The target is the HIT domain-containing protein: MSTLFSKIAAGEIPSYKCAENDTFFAFLDINPVAPGHTLVIPRQEIDYIFDMSDEDIAAFQVFAKKVARALKQAFPCRKVGQAVIGLEVNHAHIHLIPMQSEADIDFKHHVKMSEDELKAASEKIQKAFQQL

The starting design is a 74-residue minibinder: RLDDRELRYLAHYALVPYAKENGYKNFYILPSEIEEIESFEGYDPIQVDEDGNPILILKDEEGNWYRLIAKIEQ

Computed backbone of the complex, before any changes:
Amino acid sequence: MSTLFSKIAAGEIPSYKCAENDTFFAFLDINPVAPGHTLVIPRQEIDYIFDMSDEDIAAFQVFAKKVARALKQAFPCRKVGQAVIGLEVNHAHIHLIPMQSEADIDFKHHVKMSEDELKAASEKIQKAFQQL
Amino acid sequence: RLDDRELRYLAHYALVPYAKENGYKNFYILPSEIEEIESFEGYDPIQVDEDGNPILILKDEEGNWYRLIAKIEQ
């Protein structure tokens, strides 16, 4: 059975898409810890990020870097934070989180983004990504 | 079988058009209660509780049924 993230990357479930290429996909977390909290995933269904080959994980990180550059242009933040956790969804994913301080990365505390804000944020990130 | 995160994701996208059709603007969808149920015999997958909160009924590809309550806030 395909994972939620596989279905999102295939377009079977809608998402607030931020970026993609032939191998990777990025979309907004709808339960974010900070405005602009983005999830970056491989399209291939891989459960554990560290089971990826050296070549694939390198390409994954390079893609995530480009998404983070787009995030920094789209959101006022000091830096974009990165986290890999992965216990709740069995599909490898990188969290990219616009931060003003380290306290902004608190997975026990979520912030609200309205549907209009999510749509606008994803469109802004997507435009920034396409211009890199 | 859908887990909690998948159910919240599906509920969010199911309720966006419902909220727009009911006049909500610049709104938040806040799923709160999720439970698996044995079956559902209604016609409408979206119903409303006594407090006006939408109740969403979902069915996965394996035939399992779920009931989710959400708030729509502005």

Every structure and binding outcome here is a computed prediction, and none has been measured in an assay.

The F27H mutant is a weaker predicted binder than the starting design. The swap puts a smaller, more polar ring into a binder loop. Neither design is placed confidently on the target, so contacts cannot explain the difference, and phenylalanine stays.

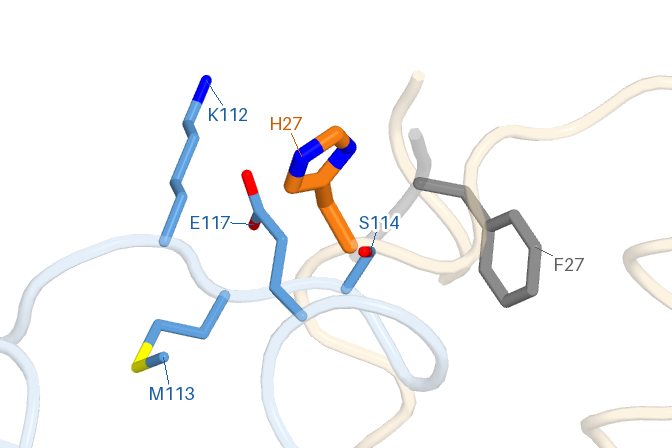
Binder swap F27H, with the old binder laid onto the new pose, shows the old side chain in gray, the new one in orange, and target K112, M113, S114 and E117 in blue. Here and below, any dashes link polar atoms that lie close in one sampled model; the discussion ignores those that don't recur across predictions.

The F27N mutant is classed as reducing predicted affinity. Asparagine replaces the same ring with a small polar amide, again without a reliable pose. Together, the two swaps suggest that this position prefers a large hydrophobic side chain, and binder F27 is kept.

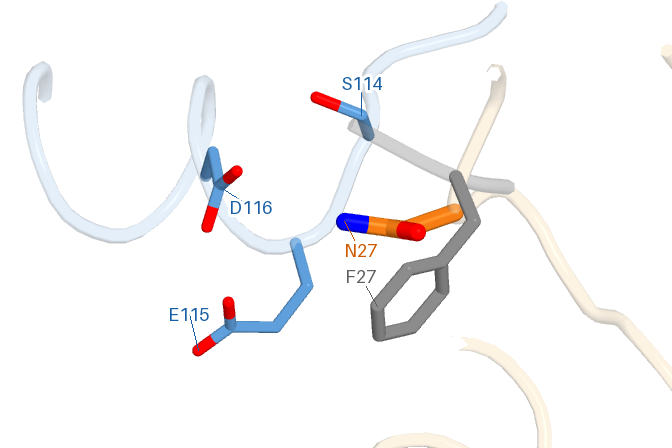
Binder swap F27N is shown with target S114, E115 and D116.

The R5Y mutant is expected to bind far more tightly than the starting design. The complex now has a defined pose, in which Y5, on the binder's first helix, rests against target L4, F5, E88 and V89. An aromatic ring probably suits this largely hydrophobic patch better than a flexible, charged arginine. R5Y is carried forward.

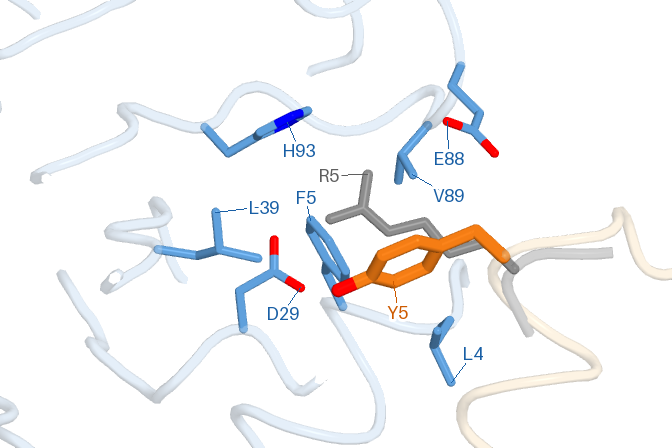
Binder swap R5Y is shown among target L4, F5, D29, L39, E88, V89 and H93.

For the binder carrying R8Y/L30F/E61R, modelled association is strongly disfavored relative to the best design so far. Beforehand, helix residue R8 grazes target I30, while in the binder's loops L30 lies against target K112 and E61 forms a salt bridge with target K7. The mutant has no dependable pose and is dropped. Charge reversal beside K7 could contribute, but the three effects cannot be separated.

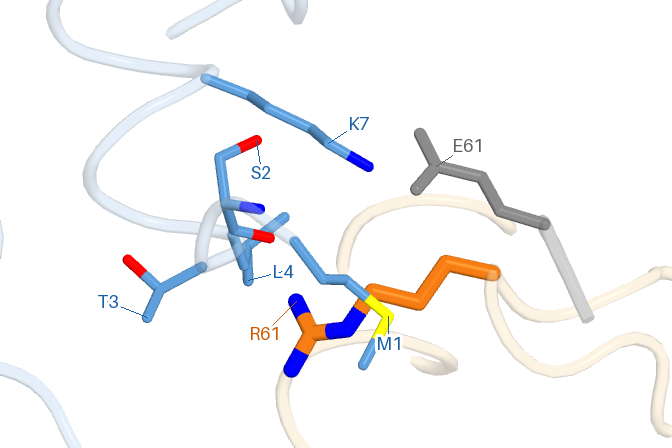
Binder swap E61R, with the mutant laid onto the earlier pose, appears beside target M1, S2, T3, L4 and K7.

The Y9W/Y13I/V16R mutant is a far weaker predicted binder than the best design so far. All three swaps fall in the first helix. Before them, binder Y9 nestles among target L4, I8, I13, F27 and I30 and hydrogen-bonds to the backbone of P14. Binder Y13 covers target P14, S15 and Y16, bonding to the Y16 backbone, and binder V16 meets target E115. Afterwards the binder's placement is uncertain, no single swap can be blamed, and none is kept.

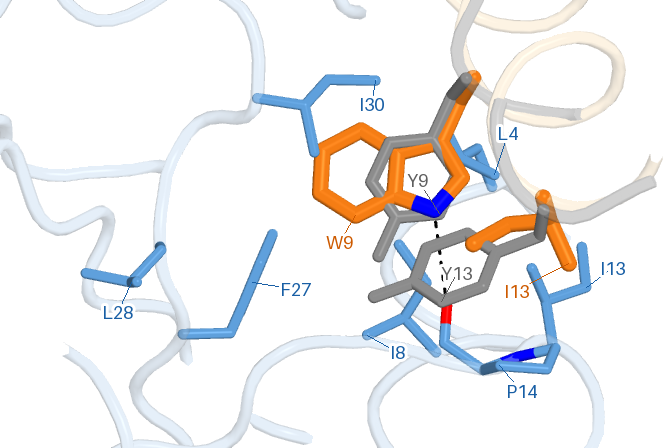
Binder swaps Y9W/Y13I are shown with target L4, I8, I13, P14, F27, L28 and I30.

Y9W alone lowers predicted affinity. Tryptophan still reaches target L4, I8, F27 and I30 and adds D29, but gives up I13 and the hydrogen bond to P14. Binder H12 also loses its packing against target Y16. The larger ring, lacking tyrosine's hydroxyl, seems to fit the site less well, and Y9 stays.

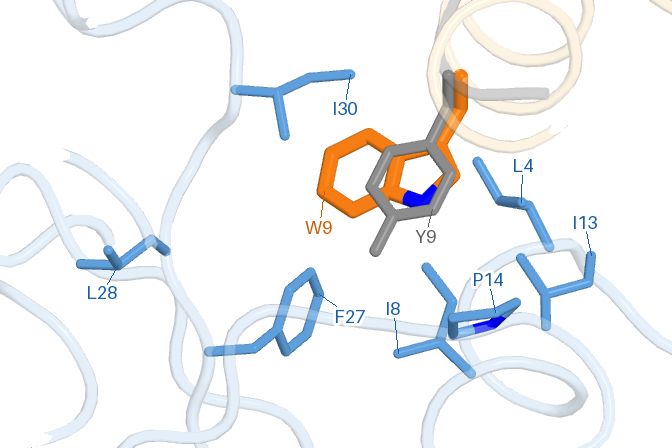
Binder swap Y9W is shown among target L4, I8, I13, P14, F27, L28 and I30.

The F27S/Y28T/E61H mutant is expected to bind far more loosely than the best design so far. In the unchanged loops, binder F27 leans on target E115, their backbones hydrogen-bonded, binder Y28 lies along target K112, M113 and S114, and binder E61 pairs with target K7. The mutant finds no reliable placement and is set aside. Losing two aromatic rings and a charge together plausibly removes too much support, though each swap's share is unknown.

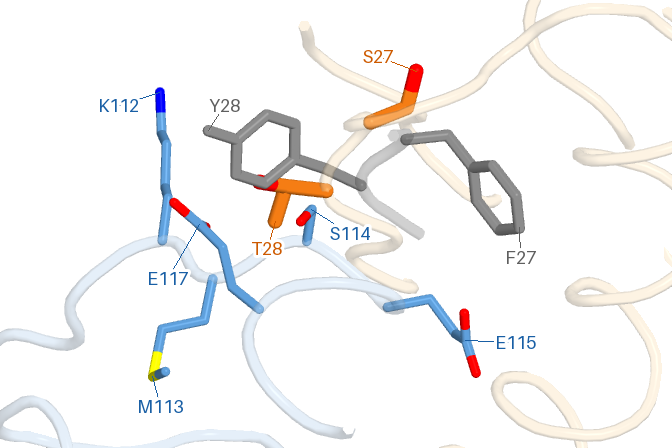
Binder swaps F27S/Y28T are shown with target K112, M113, S114, E115 and E117.

For the binder carrying Y13V, modelled association is favored over the best design so far. At this helix position valine touches only target P14, giving up tyrosine's contacts with S15 and Y16, including the backbone hydrogen bond. Elsewhere, binder D3 gains a hydrogen bond to the backbone of target V89. The local losses do not explain the gain, though a smaller side chain may let the helix seat better. Y13V joins R5Y.

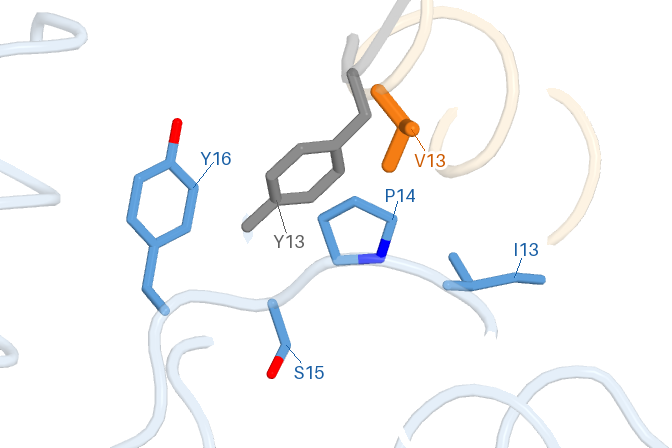
Binder swap Y13V is shown beside target I13, P14, S15 and Y16.

The K20R mutant is predicted to be about as good a binder as the best design so far. Lysine, on the first helix, only brushes target E115. Arginine forms a salt bridge with it but also comes close to the positive charge of target K119. Attraction and repulsion may cancel, and K20 is retained.

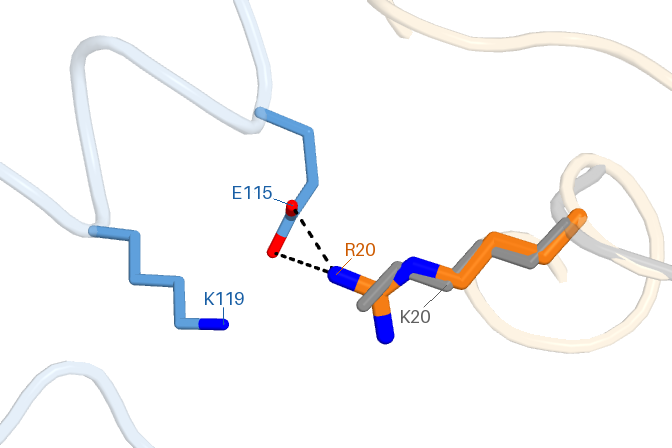
Binder swap K20R is shown with target E115 and K119.

The Y9V mutant is classed as reducing predicted affinity. Valine keeps contact with target L4 and I30 but loses I8, I13 and the bond to the P14 backbone. Since both a larger and a smaller side chain fare worse, this site appears to reward tyrosine's particular combination of reach and a terminal hydroxyl. Y9 remains.

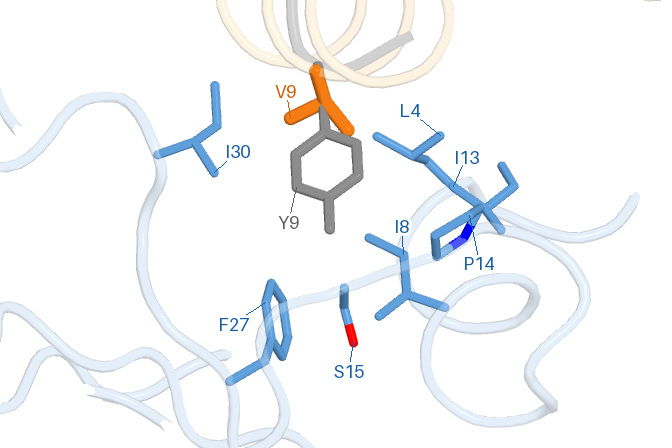
Binder swap Y9V is shown among target L4, I8, I13, P14, S15, F27 and I30.

The R8K mutant is expected to bind on par with the best design so far. Both side chains are long and positive, and both merely skim target I30 from the helix. The interface probably has little to tell them apart by, and R8 stays.

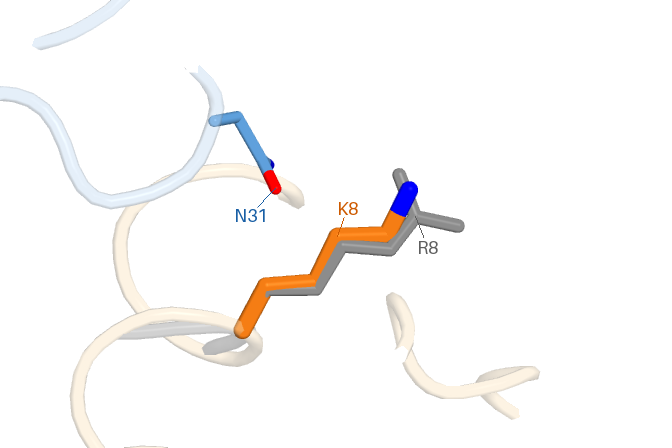
Binder swap R8K is shown near target N31.

For the binder carrying R1H, modelled association is about level with the best design so far. Neither side chain holds a lasting target contact from the binder's N-terminal loop, which likely accounts for the indifference. The swap is not adopted.

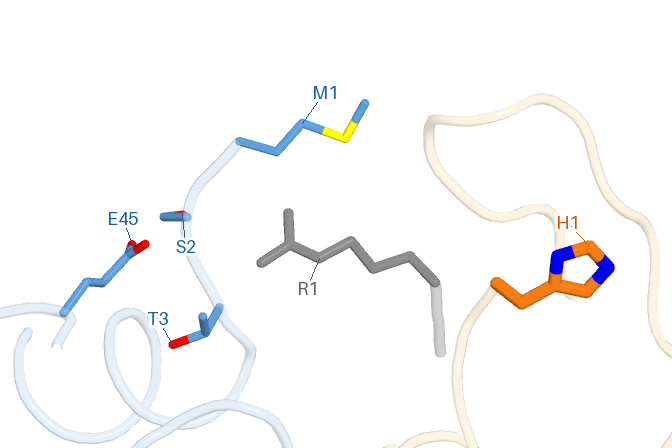
Binder swap R1H is shown with target M1, S2, T3 and E45.

The N26I mutant is a far weaker predicted binder than the best design so far. This loop asparagine hydrogen-bonds to target S114 and rests on D116, whereas isoleucine only packs against K112 and S114. The backbone bond between binder F27 and target E115 disappears, as do binder D3's bond to target V89 and binder L10's contact with target L4. Removing the polar anchor seems to unsettle the wider interface, and N26 is kept.

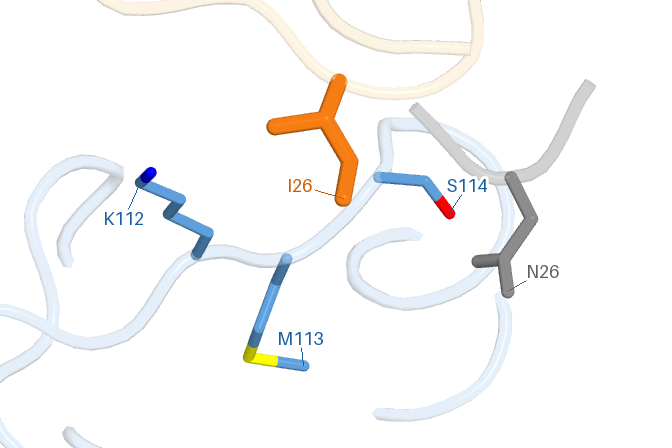
Binder swap N26I, with the old binder laid onto the new pose, appears beside target K112, M113 and S114.

The R1Y/E6Y/N26H mutant lowers predicted affinity. Binder Y1 newly reaches target H110, helix residue Y6 lies against target L4 as glutamate did, and H26 hydrogen-bonds to target D116 instead of S114. Binder Y5 gains contact with target L4 while L10 loses it, and both the bond from binder D3 to target V89 and the salt bridge from binder E61 to target K7 break. The new contacts apparently fail to repay the losses. The responsible swap is unclear, and all three are dropped.

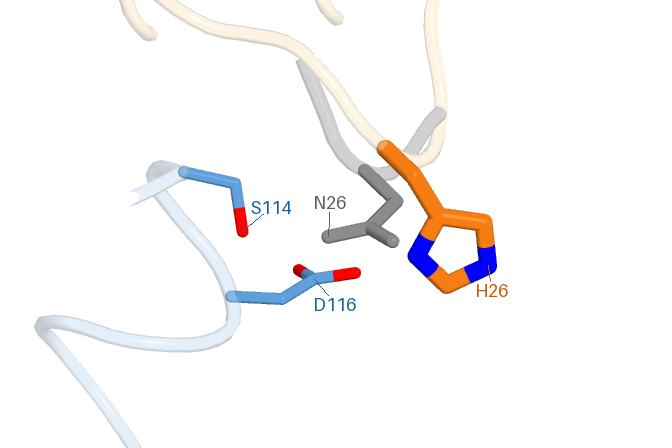
Binder swap N26H is shown with target S114 and D116.

The D3E mutant is expected to bind about as tightly as the best design so far. This loop aspartate touches target E88 and V89 and bonds to the V89 backbone, but puts its negative charge near that of E88. Glutamate keeps only the packing against E88, and binder H12 comes away from target Y16. Eased repulsion may offset the lost contacts. D3 stays.

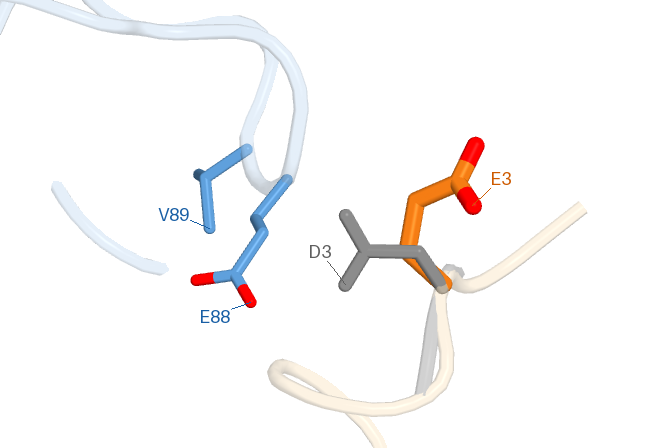
Binder swap D3E is shown beside target E88 and V89.

For the binder carrying D3S/Y43E/A70T, modelled association is favored over the best design so far. Serine trades aspartate's contacts and its like-charge pairing for a hydrogen bond to the backbone of target E88. Binder positions 43, in a loop, and 70, in the fourth strand, have no persistent target contact before or after. Binder N26 gains a bond to the backbone of target D116, while H12 loses its packing against target Y16. Relief of repulsion is a plausible contributor, but no mutant isolates it. All three swaps are carried forward.

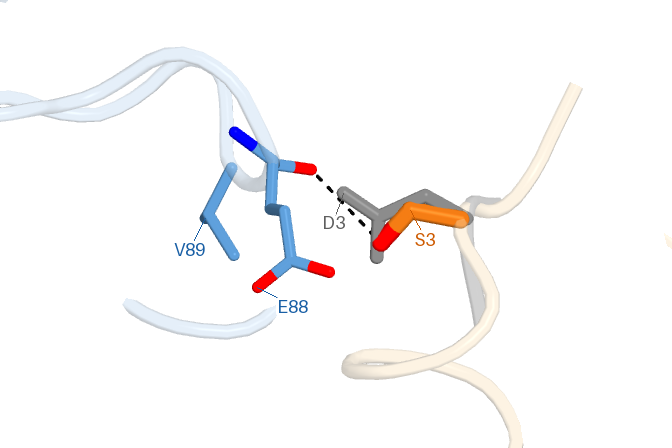
Binder swap D3S is shown beside target E88 and V89.

The E61N mutant is predicted to be roughly equivalent to the best design so far. Asparagine preserves this loop's contact with target M1 but loses the salt bridge to K7, which suggests that the bridge adds little, as is common for charge pairs exposed to water. E61 is retained.

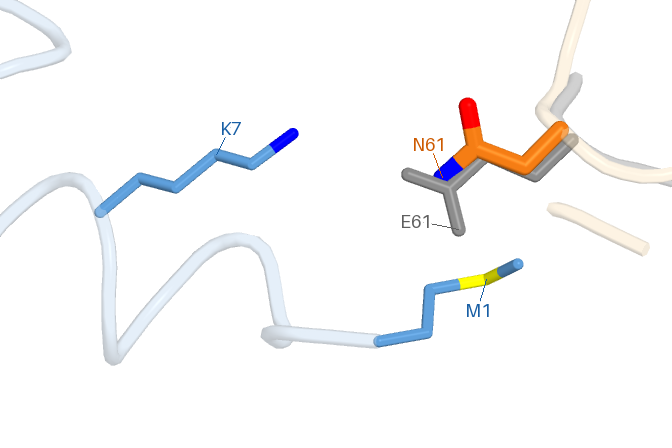
Binder swap E61N is shown with target M1 and K7.

The best design overall carries D3S/R5Y/Y13V/Y43E/A70T. Its interface is modelled with confidence, and it is predicted to bind far better than the start.

Its sequence is: RLSDYELRYLAHVALVPYAKENGYKNFYILPSEIEEIESFEGEDPIQVDEDGNPILILKDEEGNWYRLITKIEQ

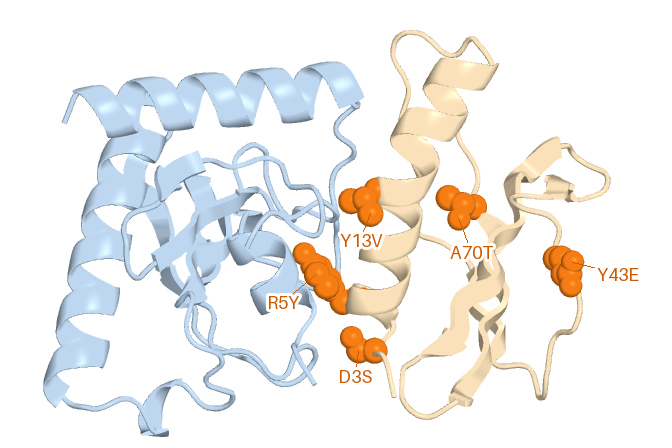
The final complex shows the target in pale blue, the binder in pale orange, and the side chains that differ from the start as orange spheres.

The predictions favor a binder that holds this target with a helix and a loop. On the helix, they favor tyrosine at position 5, which in the final model covers target F5 and V89 and hydrogen-bonds to D29, and tyrosine at 9, which sits among target L4, I8, I13 and I30 and bonds to the P14 backbone. Arginine at 5 and tryptophan or valine at 9 are disfavored. At 13, a compact valine against target I13 and P14 is preferred to tyrosine.

In the loop, the predictions favor asparagine at 26, bonded to target S114 and D116, and phenylalanine at 27 against target E115, with binder Y28 lying alongside on target K112 to S114. Isoleucine at 26 and smaller polar side chains at 27 are the swaps to avoid. A small neutral residue at 3 appears to suit the acidic target E88, though it is tested only alongside other swaps. The single swaps tried at binder positions 1, 8, 20 and 61 change predicted binding little, even where they make or break a salt bridge.